Tuning an antibody Fv against phosphoribosyl-AMP cyclohydrolase

The target is phosphoribosyl-AMP cyclohydrolase: MTAASGPAAASDPSCIRYDSRGLVPCVVQEWTTGEVLMLAYMNAESVRRTLETGTTWFFSRSRNEYWNKGATSGHFQKVRELRYDCDGDTLLAIVEQTGGACHTGDFTCFDGRWLSPPAGERPPFLARGSASAQPSVREK

The starting binder is an antibody Fv: VH: QVQLQESGPGLVKPSQTLSLTCSFSGFSRSPSFLGLGWIRQPSGKGLEWLAYIFFDNVKDYNPSLKSRLTISKDTSKNQVSLKITSVTAADTAVYFCARFLFGAIYYWGQGTLVTVSS VL: DIQMTQSTSSLSASVGDRVTITCRASQRIYFSLAWYQQKPGKAVKLLIYYADDLYSGVPSRFSGSGSGTDYTLTISSLQQEDFATYFCQQGDDGTYTFGQGTKLEIK

Computed backbone of the complex, before any changes:
Amino acid sequence: MTAASGPAAASDPSCIRYDSRGLVPCVVQEWTTGEVLMLAYMNAESVRRTLETGTTWFFSRSRNEYWNKGATSGHFQKVRELRYDCDGDTLLAIVEQTGGACHTGDFTCFDGRWLSPPAGERPPFLARGSASAQPSVREK
Amino acid sequence: QVQLQESGPGLVKPSQTLSLTCSFSGFSRSPSFLGLGWIRQPSGKGLEWLAYIFFDNVKDYNPSLKSRLTISKDTSKNQVSLKITSVTAADTAVYFCARFLFGAIYYWGQGTLVTVSS
Amino acid sequence: DIQMTQSTSSLSASVGDRVTITCRASQRIYFSLAWYQQKPGKAVKLLIYYADDLYSGVPSRFSGSGSGTDYTLTISSLQQEDFATYFCQQGDDGTYTFGQGTKLEIK
């Protein structure tokens, strides 16, 4: 059993590869539902603030300033995990979302915005490998 | 697993500079460090945050003490150090090295007593 | 700077009692509130983070609650090893400030 040792077991932030403007995109995913909530950019300072406070801090490219998600609305993102990808050039924040994550009021920033037609009801997430070998073979 | 050990002088005379060192272990160059810093506790009193340093050398200090504090790190030795200048009896305390993450302190050293006395 | 106040400096209780320790912030904090246990000669231990989340390895008799400015630590059935000093701490505003501590003593 992995002790899900709280957030203190984070990797070295120097493994993050910022772009030429000192930024890295951060995908935000909801802890309970698994939904992708939003994407926003961080620089080294906002990564540090996020790790320090346990709330997501982003850097606004258009306003050239930091912002703490939820500081105005109360819709904070309480950070459970902060990860980097295999190249270190993208971050993943796993958060408990209070209220809607989007400035539109929606739970996610992607709600209601399709370029392709909606695919219908999404099945629940499955653990990896849990169904790989058994029922599909037998139910031909 | 991260472990933190403080080292300090035990006794320091007034007006001198107090120097503290924290050694940390249980990780390699690949695993991350988070914020490391210092908290103190005068005898029979509460806890007071002093400073911390992030592995990328960003530093924050308690504003009320900032003019007397210097925090630094030596990554080759896995050490974080704190200096407090112009000490007085009010600086007598147990000094803790600590790990800061997500608005809390997840790991604390055992503490080292420093007494400021003539 | 957010100040944290623990109005009770000392509290006497017996094994098996339900104990509540309170902490008040000088202004609203959202959820960066932690509780620590300190015993003489031992390292300080994190008990609760995010106001109500139990840290790994902490017995389930400990719980945290509260929001805004008022926070509590509860021990549902006090054990012999729980006699210690308890501190609250906030980290919401980029600084770290602690309550004065509440010493829990055997009656």

The site centres on a target helix running from about Glu45 to Thr53, where hydrophobic Leu51 sits among charged residues such as Arg48 and Glu52. Beyond the helix lie Gly54, the loop residue Phe76 and a strand carrying Lys78, Val79 and Arg80. VH mostly covers the helix and a loop around target Pro13, while VL mostly faces Phe76 and the strand.

Binder residues are labelled VH or VL and numbered sequentially along each chain. All structures and outcomes here come from comparing computed models, and none is measured.

1. The VL D92I variant, modelled in complex with the target, is seemingly a far stronger binder than the start. In CDR-L3, VL Asp92 has no steady partner, whereas isoleucine rests against target Phe76. The pose shifts: VL Tyr30 reaches target Gly74 and VL Tyr50 packs against target Val79, while VL Ser32 loses its hydrogen bond to the target Thr53 backbone and VL Asp53 its salt bridge to target Lys78. A hydrophobic side chain probably suits the aromatic ring better than a carboxylate does, though the rearrangement may contribute too. This design becomes the current lead.

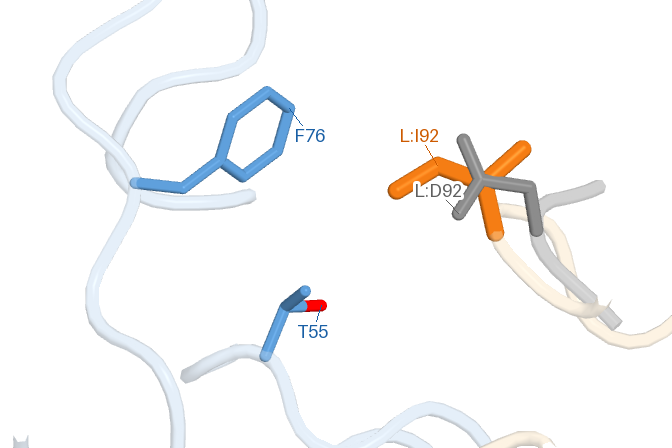
VL D92I, with the old side chain in gray, the new one in orange, and target Thr55 and Phe76 in blue. Each close-up shows one of several predicted models, with close polar atoms joined by dashes; the text counts only contacts that most of the models share.

2. For this binder, VL D53Y is predicted to hinder binding severely. VL Asp53, in CDR-L2, forms a salt bridge with target Arg80, despite lying near the like charge of target Glu96. Tyrosine removes the charge and adds a bulky ring. Losing the salt bridge is a plausible cause, but the variant cannot be placed reliably on the target, so its contacts are unknown. The current lead stands.

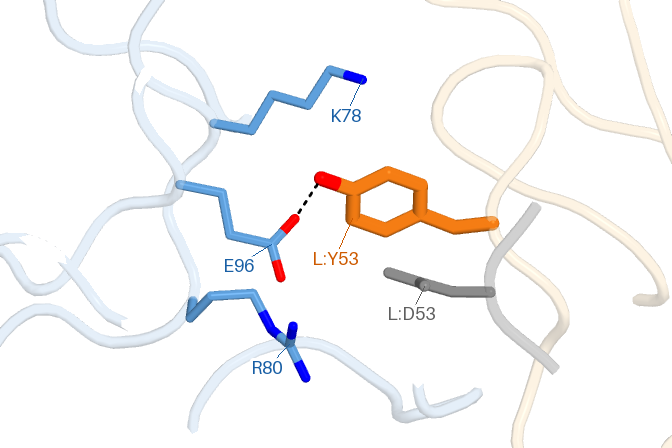
VL D53Y with target Lys78, Arg80 and Glu96.

3. With VH F55Y, the models suggest, the binder may well bind the target much as before. VH Phe55 in CDR-H2 lies against target Pro13, and tyrosine keeps that contact while also reaching target Leu51. Elsewhere, VL Tyr96 loses its hydrogen bond to the backbone of target Glu52. Either aromatic ring appears to serve here, and the change is not kept.

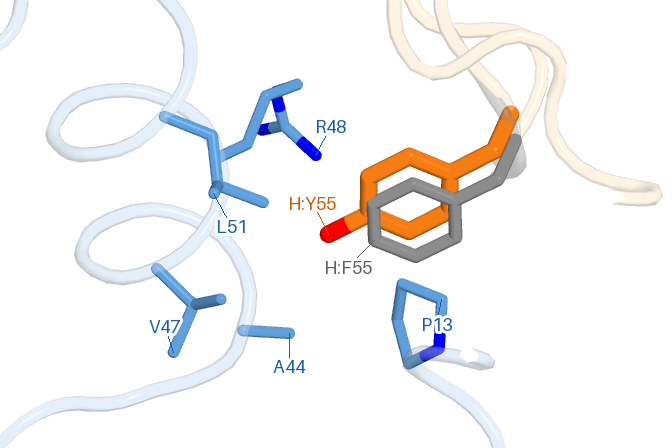
VH F55Y with target Pro13, Ala44, Val47, Arg48 and Leu51.

4. Modelled on the target, the VL G91L variant looks like a weaker binder than the current lead. VL Gly91 in CDR-L3 only grazes target Thr53, while leucine presses on both Glu52 and Thr53. VH Tyr52 then loses its hydrogen bond and packing with target Glu52, and VL Tyr96 switches from that glutamate's backbone to its side chain. The added bulk seems to disturb a polar network worth more than the new packing, so glycine stays.

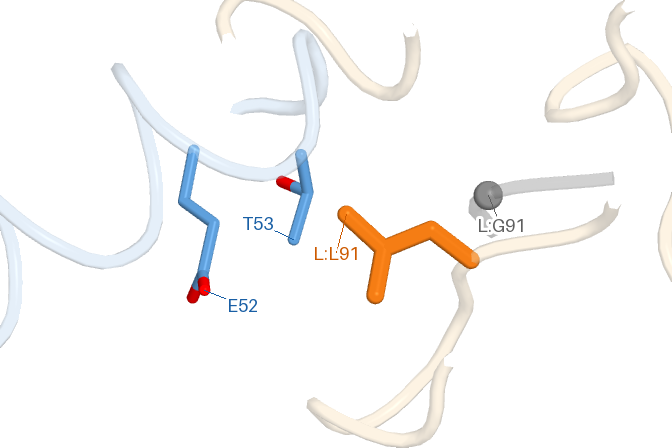
VL G91L beside target Glu52 and Thr53.

5. For this binder, VH F27W is computed to be binding-neutral. Neither phenylalanine nor tryptophan at this CDR-H1 position makes lasting contact with the target, which probably explains why a larger ring adds nothing. The current lead is unchanged.

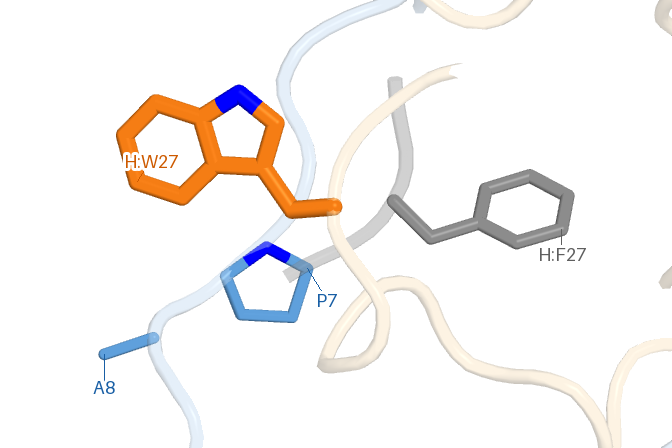
VH F27W with target Pro7 and Ala8.

6. With VL Y50H, the binder is expected to bind the target far less avidly. VL Tyr50 in CDR-L2 hydrogen-bonds to the backbone of target Gly54 and Val79 and packs against Lys78 and Val79. Histidine engages only target Lys78, through packing and a backbone hydrogen bond. The pose moves, VL Asp52 and VL Asp53 gain salt bridges to that lysine, and VL Tyr96 lets go of the target Glu52 backbone. The lost contacts need not be the cause: the polar imidazole may itself suit this spot poorly, or favor a poorer pose. The change is dropped.

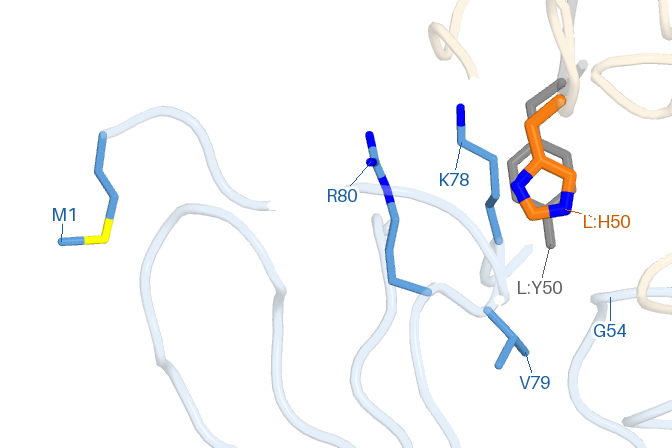
VL Y50H with target Gly54, Lys78, Val79 and Arg80.

7. The VH G103N variant is seemingly a weaker binder in the modelled complex. VH Gly103 in CDR-H3 makes a backbone-to-backbone hydrogen bond with target Glu52. Asparagine preserves it, packs against target Thr53 and hydrogen-bonds to that residue's backbone. However, the pose shifts and the bond from VL Tyr96 to the target Glu52 backbone disappears. Making room for a side chain so close to the helix may cost more than its contacts return, and the current lead keeps glycine.

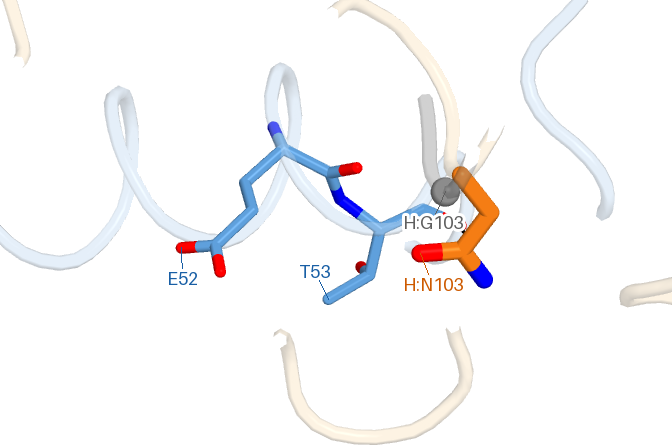
VH G103N beside target Glu52 and Thr53.

8. VL I92L is predicted to be neutral for binding. Leucine leans on target Phe76 as isoleucine does, although the pose adjusts. This suggests that hydrophobic character matters more at this CDR-L3 position than where the side chain branches. Isoleucine is retained.

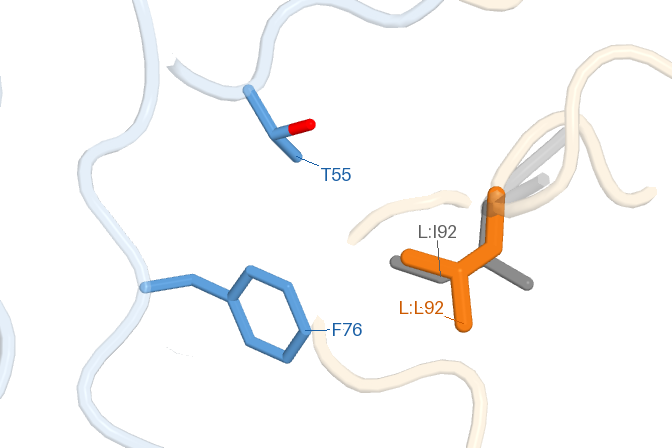
VL I92L with target Thr55 and Phe76.

9. With VH D60R, the binder may well bind the target more avidly, according to the prediction. VH Asp60 in CDR-H2 pairs with target Arg48 but sits near negatively charged target Glu52. Arginine reverses the arrangement, forming salt bridges with target Glu45 and Glu52 and packing against the latter, while lying close to target Arg48 and Arg49. The pose shifts, and VH Phe33 meets target Ile16. On this helix of mixed charge, a long side chain that reaches the glutamates apparently gains more than it loses to repulsion. This design becomes the current lead.

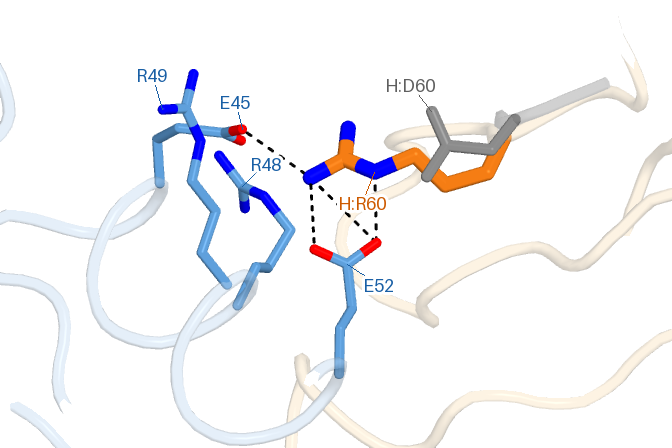
VH D60R with target Glu45, Arg48, Arg49 and Glu52.

10. The VH G35I variant, modelled with the target, appears to be a stronger binder. VH Gly35 in CDR-H1 has no stable contact, whereas isoleucine reaches target Leu51 and Glu52. As the pose resettles, VH Phe55 regains contact with target Pro13, and VH Phe33 leaves target Ile16, Val47 and Arg48. The likely benefit is that isoleucine fills unused space against the helix. The change joins VL D92I and VH D60R in the current lead.

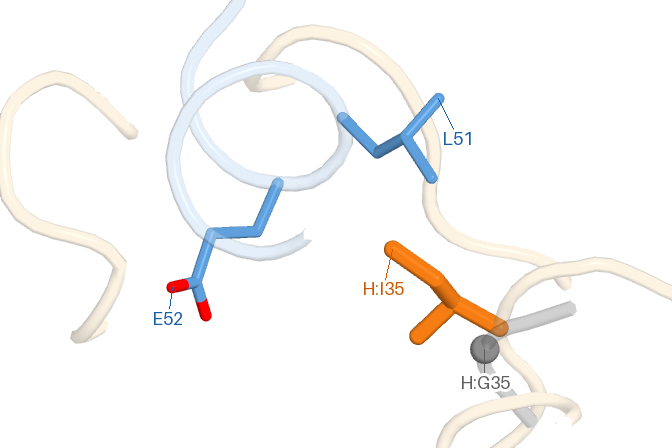
VH G35I beside target Leu51 and Glu52.

11. For this binder, VL Y50V makes little predicted difference. Valine still touches target Lys78 but gives up tyrosine's packing on Val79 and its hydrogen bonds to the Gly54 and Val79 backbone. VH Phe102 gains contact with target Thr50, and VL Tyr30 loses target Gly74. Those hydrogen bonds therefore look dispensable, at least in the current lead. A small nonpolar residue may be easier to accommodate than histidine, although the two were tried in different backgrounds. Tyrosine stays.

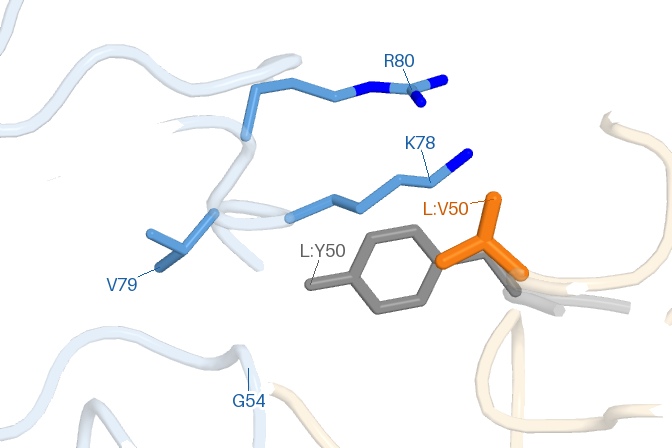
VL Y50V with target Gly54, Lys78, Val79 and Arg80.

12. With VL Y30I, the binder is expected to hold the target about as well as before. VL Tyr30 in CDR-L1 spans target Gly74 and Phe76, while isoleucine covers only Phe76. An aliphatic side chain seems sufficient beside that ring, with the glycine contact adding little. The change is not carried forward.

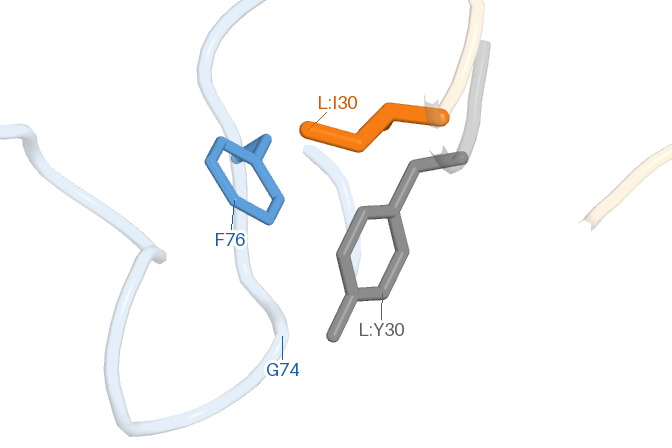
VL Y30I beside target Gly74 and Phe76.

13. The modelled VL D93Y variant is seemingly no different as a binder. VL Asp93 in CDR-L3 just brushes target Thr53, and tyrosine makes only glancing contact with target Thr53, Asn68 and Phe76. Elsewhere, VL Phe31 picks up target Gln77, and VH Asp56 stops packing against target Arg48. The position is probably too peripheral for the ring to bury much surface, and the current lead stands.

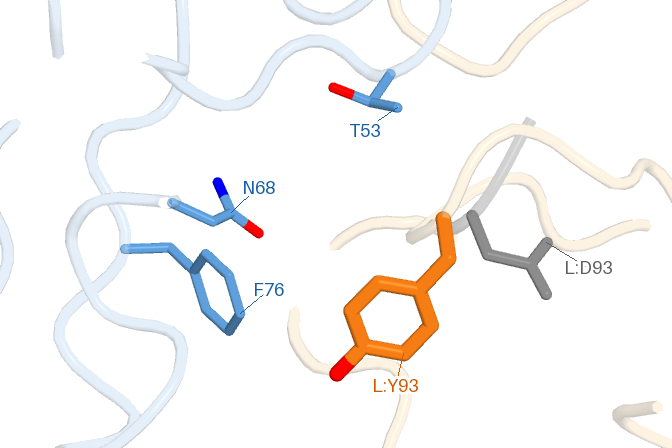
VL D93Y with target Thr53, Asn68 and Phe76.

14. For this binder, VL Y96W is computed neither to help nor to hinder binding. VL Tyr96 in CDR-L3 hydrogen-bonds to the backbone of target Glu52, a residue that tryptophan hardly reaches. Meanwhile, VH Phe33 gains packing against target Cys15 and Ile16. Either the bond is worth little or the new packing offsets its loss. Tyrosine is kept.

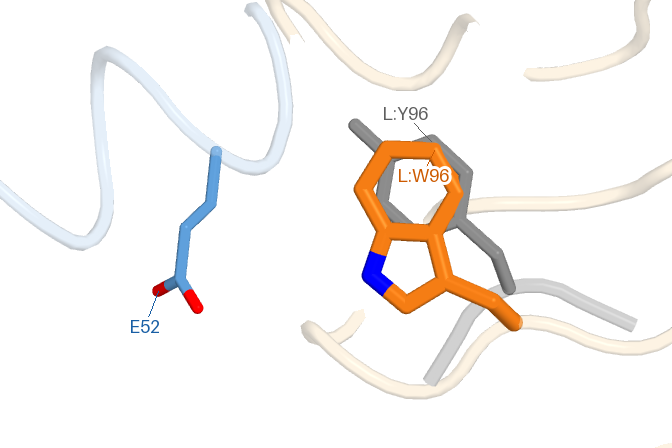
VL Y96W beside target Glu52.

15. With VH F55Y, now made in a lead carrying VH G35I/D60R, the binder is predicted to bind much as before. Tyrosine again keeps the contact with target Pro13 and adds target Leu51. A similar result in both backgrounds suggests that the extra hydroxyl offers little, and phenylalanine remains.

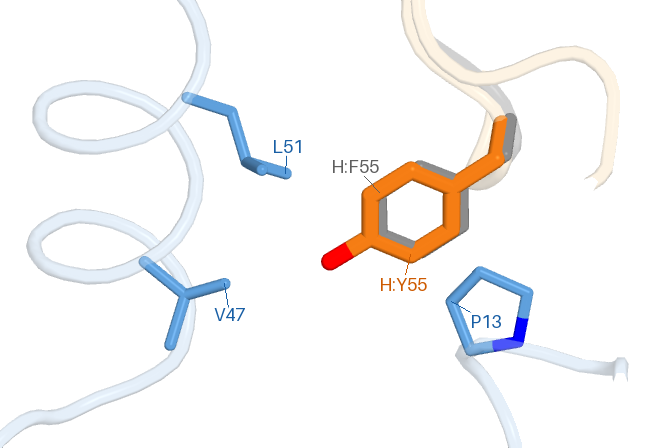
VH F55Y with target Pro13, Val47 and Leu51.

16. The VH F102E variant, modelled in the complex, is seemingly a weaker binder. VH Phe102 in CDR-H3 nestles among target Leu51, Gly54 and Val79. Glutamate keeps the backbone-to-backbone hydrogen bond with Leu51 and the contacts with Gly54 and Val79, but loses the packing against Leu51. In a shifted pose it forms salt bridges with Arg138 and Lys140 at the target's C-terminus. VH Ser28 also hydrogen-bonds to target Glu139 and VH Phe33 meets target Cys15, while VH Phe55 loses target Pro13. Polar contacts with a possibly mobile tail seem a poor exchange for a ring on a hydrophobic patch. The change is dropped.

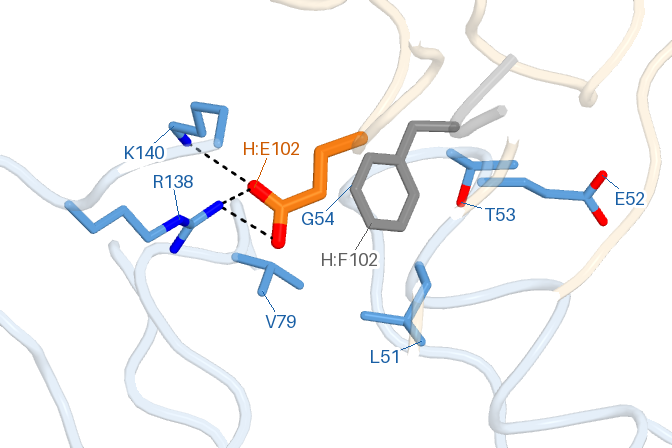
VH F102E with target Leu51, Gly54, Val79, Arg138 and Lys140.

17. For this binder, VL Y49D is predicted to be binding-neutral. VL Tyr49 is a framework residue that only skims target Arg80. An aspartate could in principle pair with that arginine, but the pose shifts and it finds no steady partner. The position appears to contribute little either way, and the current lead is unchanged.

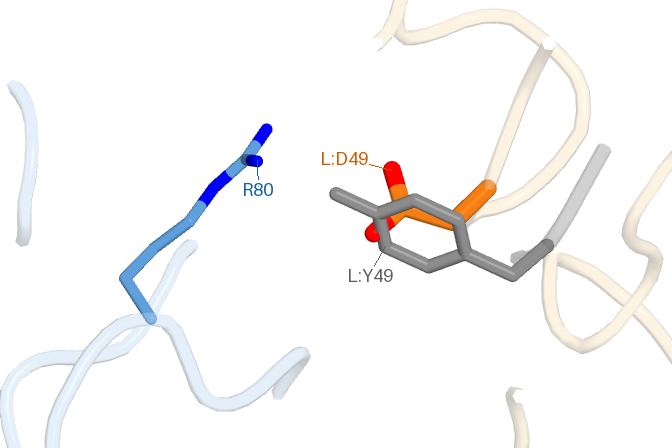
VL Y49D with target Arg80.

The best overall is design 10, which combines VH G35I/D60R with VL D92I. Its interface is modelled with confidence, and it is predicted to bind far more strongly than the start.

Its sequence is: VH: QVQLQESGPGLVKPSQTLSLTCSFSGFSRSPSFLILGWIRQPSGKGLEWLAYIFFDNVKRYNPSLKSRLTISKDTSKNQVSLKITSVTAADTAVYFCARFLFGAIYYWGQGTLVTVSS VL: DIQMTQSTSSLSASVGDRVTITCRASQRIYFSLAWYQQKPGKAVKLLIYYADDLYSGVPSRFSGSGSGTDYTLTISSLQQEDFATYFCQQGIDGTYTFGQGTKLEIK

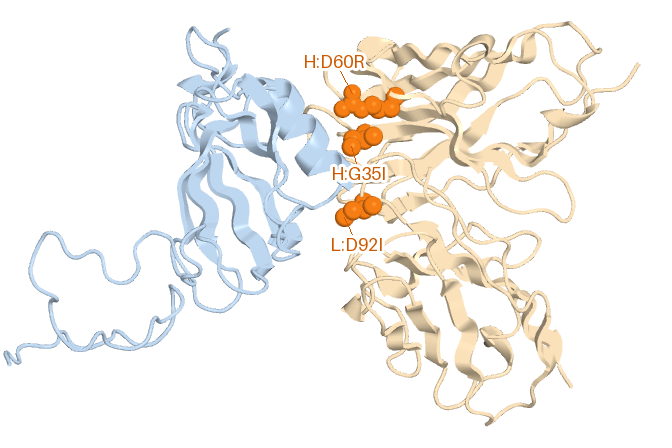
The whole final complex, with the target in pale blue, the binder in pale orange, and the side chains of VH G35I/D60R and VL D92I as orange spheres.

So what does this target want from a binder? The predictions favor hydrophobic cover around target Leu51, with isoleucine over glycine at VH 35 and phenylalanine over glutamate at VH 102. Near target Phe76 they favor isoleucine or leucine at VL 92. That residue is not among the steady contacts of the final model, where VL Tyr30 and VL Phe31 cover the ring, so some of its benefit may come from removing the aspartate or altering the pose.

Charges are favored where they have well-placed partners: arginine at VH 60 for target Glu45 and Glu52, and aspartate at VL 53 for target Arg80. The CDR-H3 backbone hydrogen-bonds directly to that of target Leu51 and Glu52, and at this close approach the models prefer glycine at both VH 103 and VL 91. There is more freedom at VH 27 and 55 and at VL 30, 49, 93 and 96, where the substitutions tried leave predicted binding about the same. VL 50 accepts either tyrosine or valine.

The predictions argue against histidine at VL 50, trading the VL 53 carboxylate for tyrosine, placing an acid on the patch formed by target Leu51 and Val79, and crowding the end of the target helix, even when doing so adds contacts.